# Design review: a helical minibinder against a bacterial DUF2489 protein

The starting design was a 63-residue minibinder that laid two helices against a largely helical surface of its target, a bacterial DUF2489 domain-containing protein.

Starting design: SSEEEIIEEIADAILKVSETIYDDIEEENGDGDSEEDKKEVEEWKEEAKEIAKEMKEAAKKQS

Target: MTSAWEHFFAATLVLASAGPIKYRLVEAYRKHLEEVDQEQLPKEIREEFSSLRDRMHCVPPMRGETAVHATVRKMSEMEAGRMAHRIVNMLGVIARTQGVQRPMLRAVNAAES

Structure prediction before any mutation:
């Protein structure tokens, strides 16, 4: 099971890469944050994550694009930057409250003992 | 510990995000509200530094 900090860290690595911020935001969110279960998050950021998810899906898609692509296409560079900073902020909260231990593949190890 | 190594990687990534956003906005800066945008981006950069610092301190107390 991938923990919340691993999802947000992977997203943050994408955001820290090269290229236009809007492209990085789409990639980071779709690859790593869309699948996050908000119940895995610290309670103090669950509403913030829900708000971020709503903001990322608010523009209806066209011609086979996803809602995330459509939404970010309508954002300014500044709005995309703000979204990226919100993601970074949430990672900080996760790391400080839940830690950053790598989960073992516990189910496999327990079954094989 | 491996947790401290992970925290260092995360902190480095957080700081890099702030720098790349700042650079992107500086290049695209042309609208009349650029001073407010610059101030907001500087605040993000400072907040990222504080986040990284707090994460590192929390990891030390837990180790």

The binder's first helix ran from target V100 and Q101, across a hydrophobic stretch including W5, F9, L91 and V88, to R24 and E77. Its second helix followed the target from M78 past H85 to R96. All structures here, like every gain, loss or tie in binding, were computed rather than measured.

## Round 1: L15E

Binder L15, in the first helix, had no steady contact with the target. Replacing it with glutamate left predicted binding about the same. The glutamate found no partner either, which probably explains the tolerance, although binder K16 lost contact with target A16.

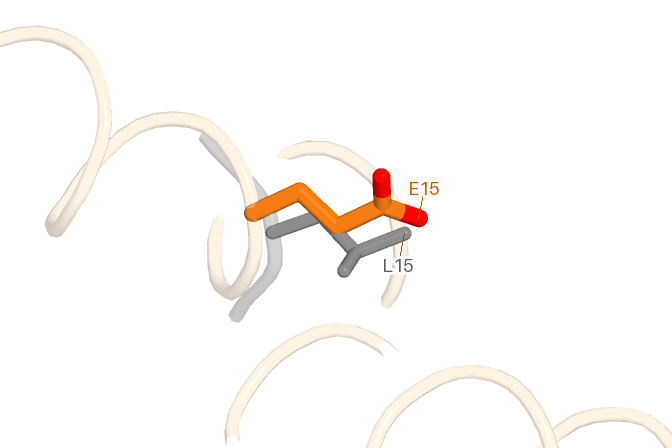
Binder L15E, with no target residue near enough to draw; close-ups show the old side chain in gray, the new one in orange and target residues in blue. Throughout, dashed lines are the polar contacts of just the one model drawn; the text goes by what most predictions agree on, which may be fewer bonds.

## Round 2: I6M

Binder I6, early in the first helix, rested against target W5 and V100. The computed verdict on I6M was neutral. Methionine met target F9 instead, apparently trading one hydrophobic contact patch for another, and the starting design remained the incumbent.

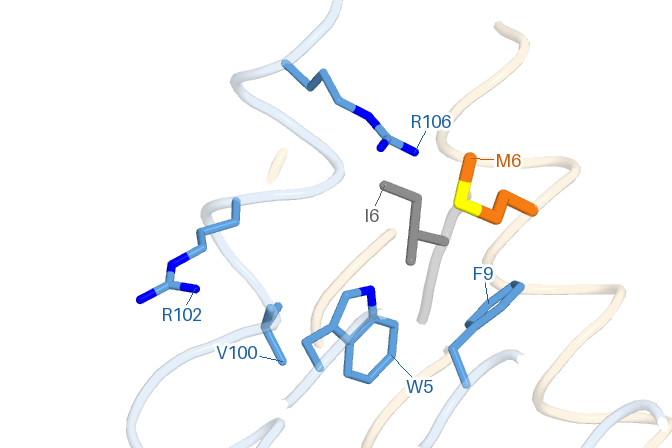
I6M with target W5, F9, V100, R102 and R106.

## Round 3: E3Q+E9L

In the first helix, binder E3 hydrogen-bonded to target Q101, while E9 only grazed target F9. As far as predicted binding went, E3Q+E9L was detrimental. Q3 lay against target V100 without the Q101 bond, and L9 still hardly reached F9. The lost bond may have mattered, but neither mutation was tested alone.

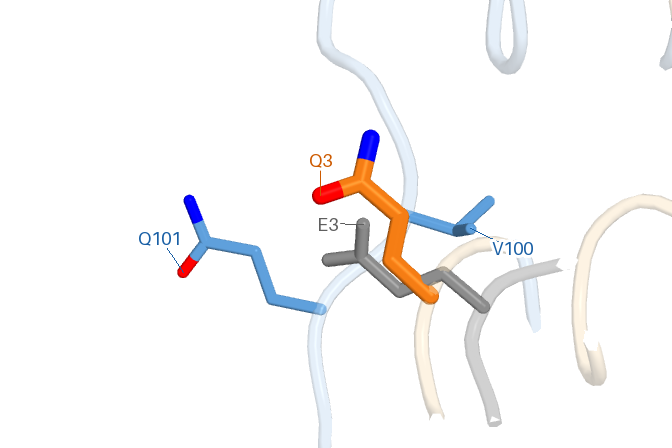
E3Q with target V100 and Q101.

## Round 4: I6M+W44I

Binder I6 touched target W5 and V100, and W44, in the second helix, spanned target M78, G81, R82 and H85. The I6M+W44I variant was predicted to bind far worse. M6 touched target V100 and P103, while I44 kept only H85. Since I6M alone had been neutral, losing the broad tryptophan ring was the likely cause.

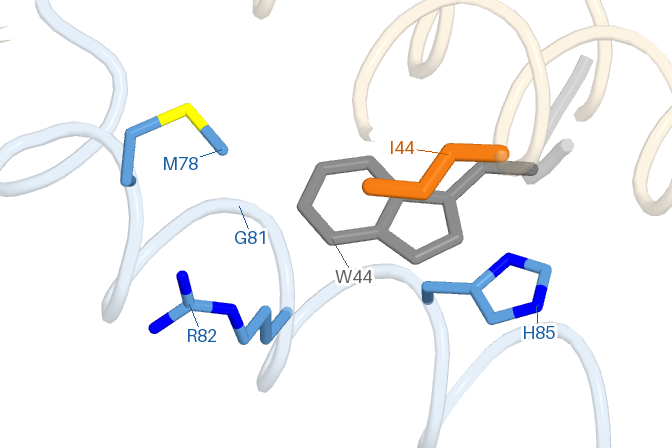
W44I with target M78, G81, R82 and H85.

## Round 5: K16S+D37E

Binder K16, in the first helix, leaned on target A16, and D37, in the second, on target M78. K16S+D37E rendered the binder less potent in the prediction. Serine lost the A16 contact, whereas glutamate retained M78. Lysine's long aliphatic stem may have been useful, though the two effects were not separated.

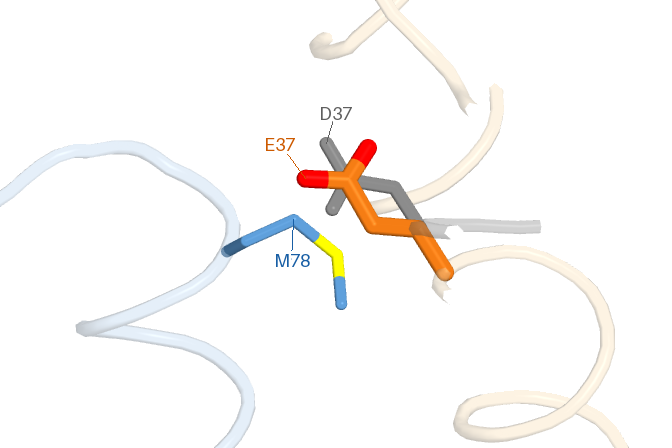
D37E with target M78.

## Round 6: N29A+M55L

Binder N29 sat in a loop without steady target contact, and M55, in the second helix, touched target A95. N29A+M55L appeared to leave predicted affinity much higher, and this variant became the incumbent.

L55 reached both A95 and R96, while A29 made no steady contact. Elsewhere, binder T20 gained contact with target A16 and a backbone hydrogen bond to target R24, and binder I21 met target L15, although binder D24 lost its salt bridge to R24. Leucine may have fitted better, or alanine may have adjusted how the helices sat; neither could be credited alone.

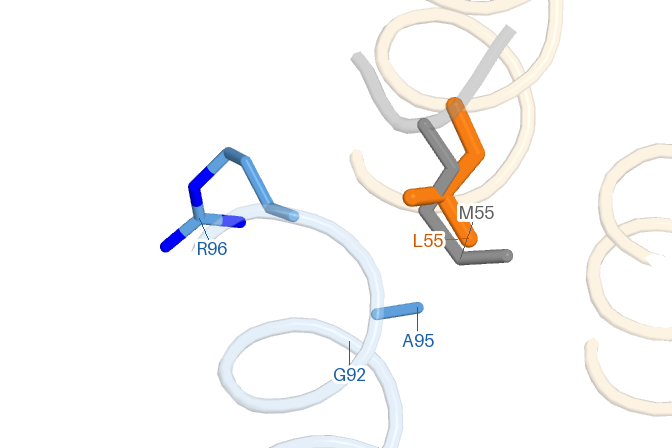
M55L with target G92, A95 and R96.

## Round 7: I10S+Q62L

Binder I10, in the first helix, nestled among target W5, F9 and L91; Q62, near the C-terminus, had no steady partner. Together, I10S+Q62L hurt predicted binding. S10 hydrogen-bonded to W5 and kept L91 but lost F9, and L62 just brushed target G99. A small polar residue was probably poor filling for this hydrophobic site.

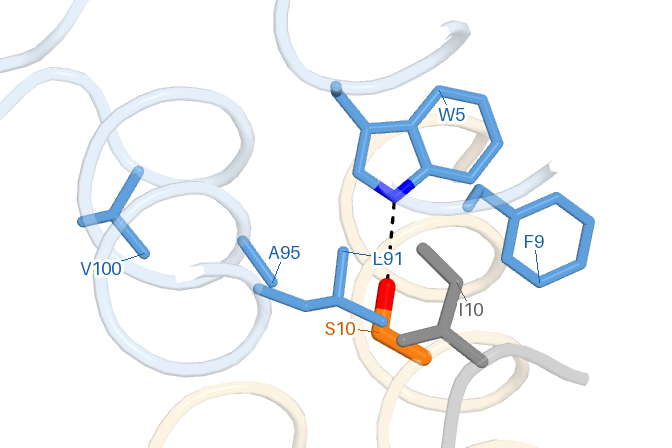
I10S with target W5, F9, L91, A95 and V100.

## Round 8: V17A

Binder V17, midway along the first helix, contacted target L15, A16 and V88. V17A was computed to destabilize binding. Alanine no longer reached V88, and binder Y22 lost its hydrogen bond to target H85. Valine's extra bulk likely helped bridge the two target helices here.

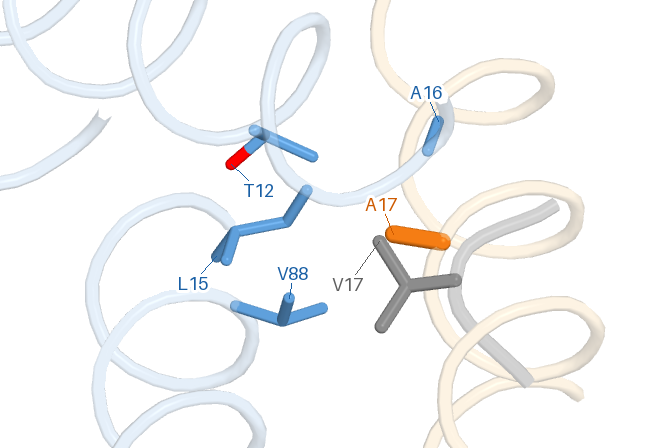
V17A with target T12, L15, A16 and V88.

## Round 9: E28K

Binder E28, at the end of the first helix, held its negative charge close to target E77. For predicted binding, E28K was beneficial, and it joined N29A+M55L in the incumbent. Lysine formed a salt bridge with E77, plausibly turning repulsion into attraction, even though binder D24 now lay near that same glutamate.

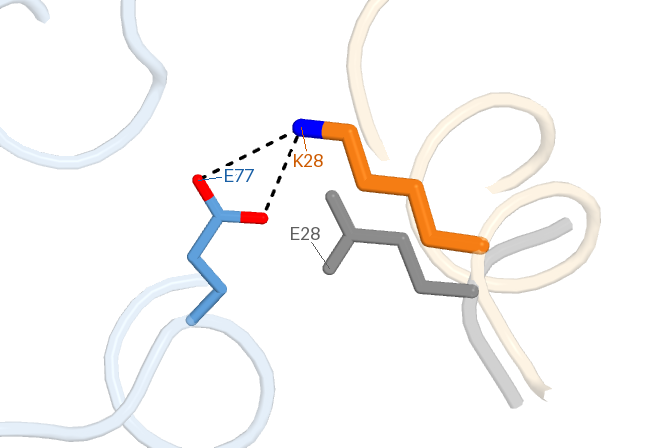
E28K with target E77.

## Round 10: I6M+I10S

Binder I6 and I10 together covered target W5, F9, L91 and V100. The I6M+I10S variant bound far worse in the model. M6 touched only W5, and S10 again bonded to W5 while losing F9. As in round 7, the hydrogen bond seemed a poor substitute for hydrophobic packing, though methionine may have added to the loss.

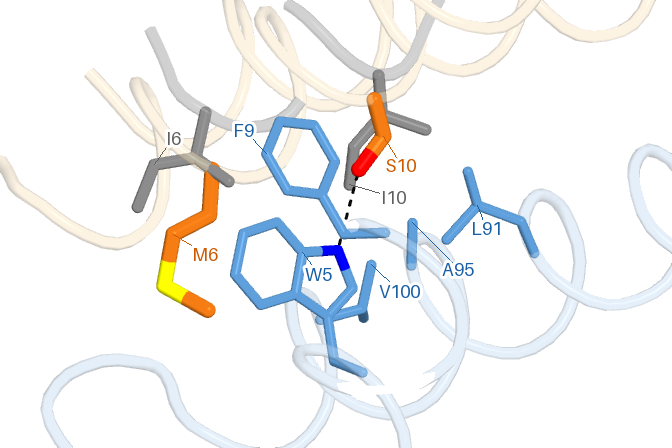
I6M+I10S with target W5, F9, L91, A95 and V100.

## Round 11: E9Y

Binder E9 made only glancing contact with target F9. E9Y rendered predicted binding much weaker. Tyrosine found no steady partner, and binder I6 lost target W5 and V100. The start of the helix may have shifted, but position 9's own contacts did not explain so large a drop.

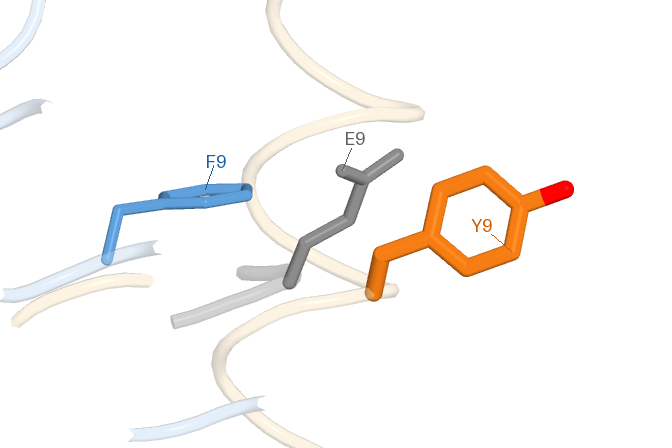
E9Y with target F9.

## Round 12: T20K

Binder T20, in the first helix, hydrogen-bonded to target R24 and to the backbone of target L15 and A16. It seemed that T20K left computed affinity far lower. Lysine lay along target A16, S17 and R24 but made none of those bonds. Threonine's short, hydroxyl-bearing side chain probably suited this polar spot, and a restored salt bridge from binder D24 to R24 did not compensate.

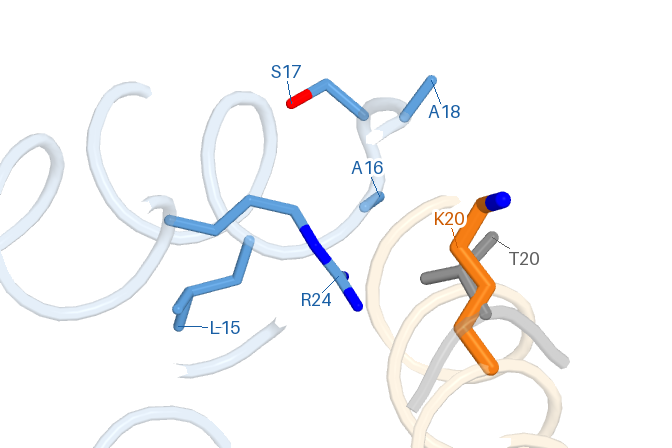
T20K with target L15, A16, S17, A18 and R24.

## Round 13: Q62L

Binder Q62, at the end of the second helix, lacked a steady target contact. On its own, Q62L made little difference to predicted binding and was not kept. Leucine was equally unengaged, suggesting that I10S had driven the loss in round 7.

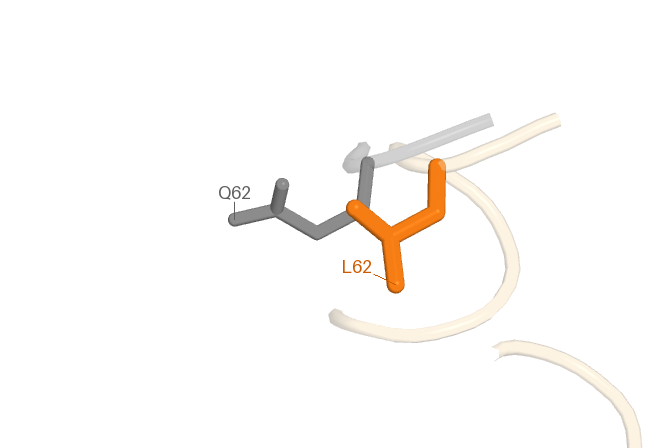
Q62L, with no target residue close enough to show.

## Round 14: Y22W

Binder Y22, in the first helix, sat against target H85 and hydrogen-bonded to it. The computed verdict on Y22W was destabilizing for binding. Tryptophan touched target G81, A84, H85 and V88, and bonded to the G81 backbone instead. Wider contact apparently did not make up for the bond to H85.

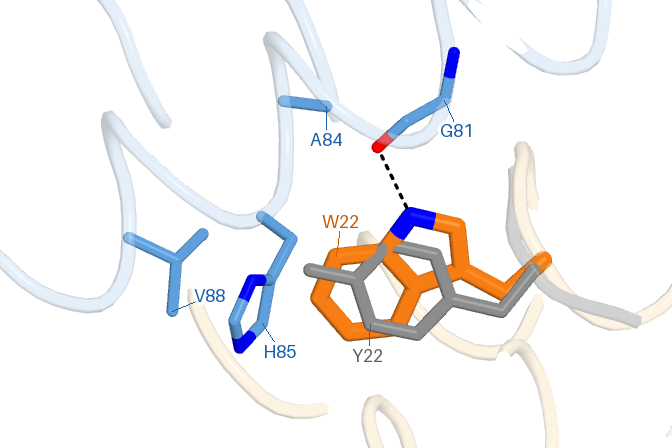
Y22W with target G81, A84, H85 and V88.

## Round 15: W44I+Q62L

Binder W44 covered target M78, G81, R82 and H85, while Q62 had no lasting contact. As far as modelled binding went, W44I+Q62L was highly detrimental. I44 again held only H85. With Q62L neutral alone, the loss pointed to W44I, probably because isoleucine could not lie across G81 and its neighbors as a flat ring could.

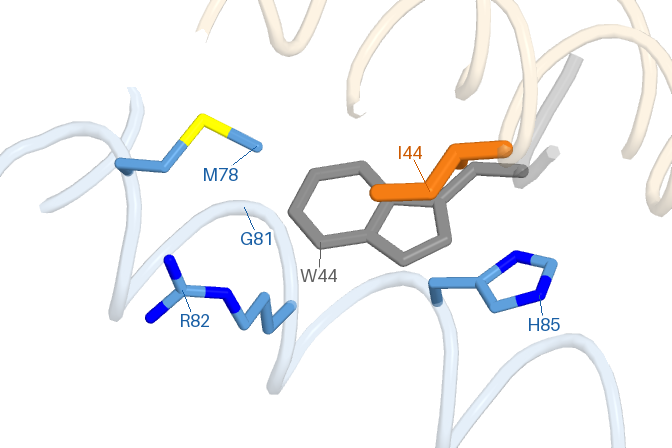
W44I beside target M78, G81, R82 and H85.

## Round 16: I7L+W44I

Binder I7, in the first helix, touched target V100, and W44 lay over the patch from target M78 to H85. The I7L+W44I variant was expected to bind far worse. L7 preserved the V100 contact while I44 retained just H85, making position 44 the likelier cause.

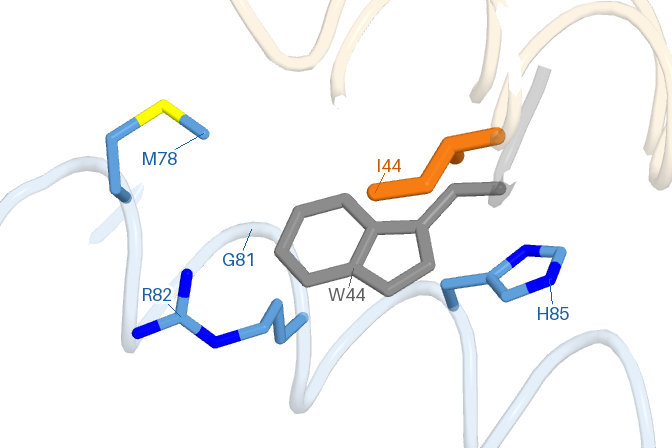
W44I shown with target M78, G81, R82 and H85.

## Round 17: W44I+S63Q

Binder W44 occupied that same patch, and the terminal S63 had no steady partner. W44I+S63Q rendered the binder far less potent in the prediction. Q63 stayed unengaged, I44 met only target H85, and binder T20 lost its bond to the target L15 backbone. The missing ring may thus have unsettled the first helix too.

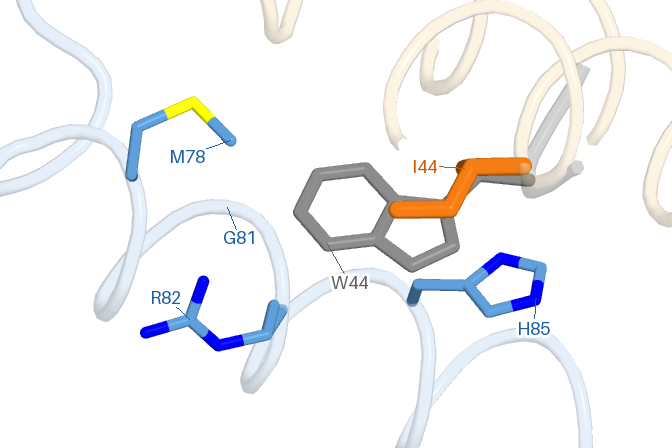
W44I and target residues M78, G81, R82 and H85.

## Round 18: Y22I

Binder Y22 engaged target H85 through both packing and a hydrogen bond. Y22I appeared to leave predicted affinity lower. Isoleucine made no steady target contact. Taken with Y22W, this suggested that the site favored tyrosine's particular reach and hydroxyl group.

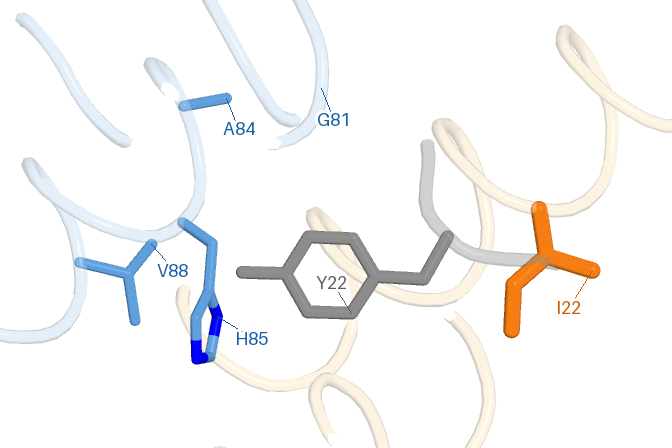
Y22I with target G81, A84, H85 and V88.

## The best design and what the target wants

The best design was the round 9 incumbent, E28K+N29A+M55L. It was predicted to bind far better than the start, with a confidently modelled interface.

Final design: SSEEEIIEEIADAILKVSETIYDDIEEKAGDGDSEEDKKEVEEWKEEAKEIAKELKEAAKKQS

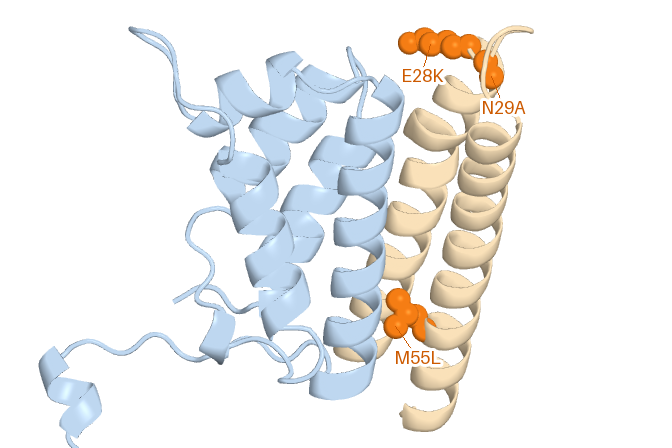
The final complex, with the target in pale blue, the binder in pale orange and side chains changed from the start as orange spheres.

The predictions favored an interface carried by branched hydrophobic residues at binder positions 10 and 17 and a broad aromatic ring at 44, over target M78 to H85. They also favored well-placed polar groups: threonine at 20 for target R24 and the nearby backbone, tyrosine at 22 for target H85, and a positive charge at 28 opposite target E77. Alanine at 29 and leucine at 55 were favored as a pair.

Binder positions 6, 15 and 62 tolerated the single mutations tried, without predicted gain. The predictions argued against shrinking positions 10, 17 or 44, putting tyrosine at 9, leaving an acid at 28, or trading the hydrogen bonds at 20 and 22 for bulk.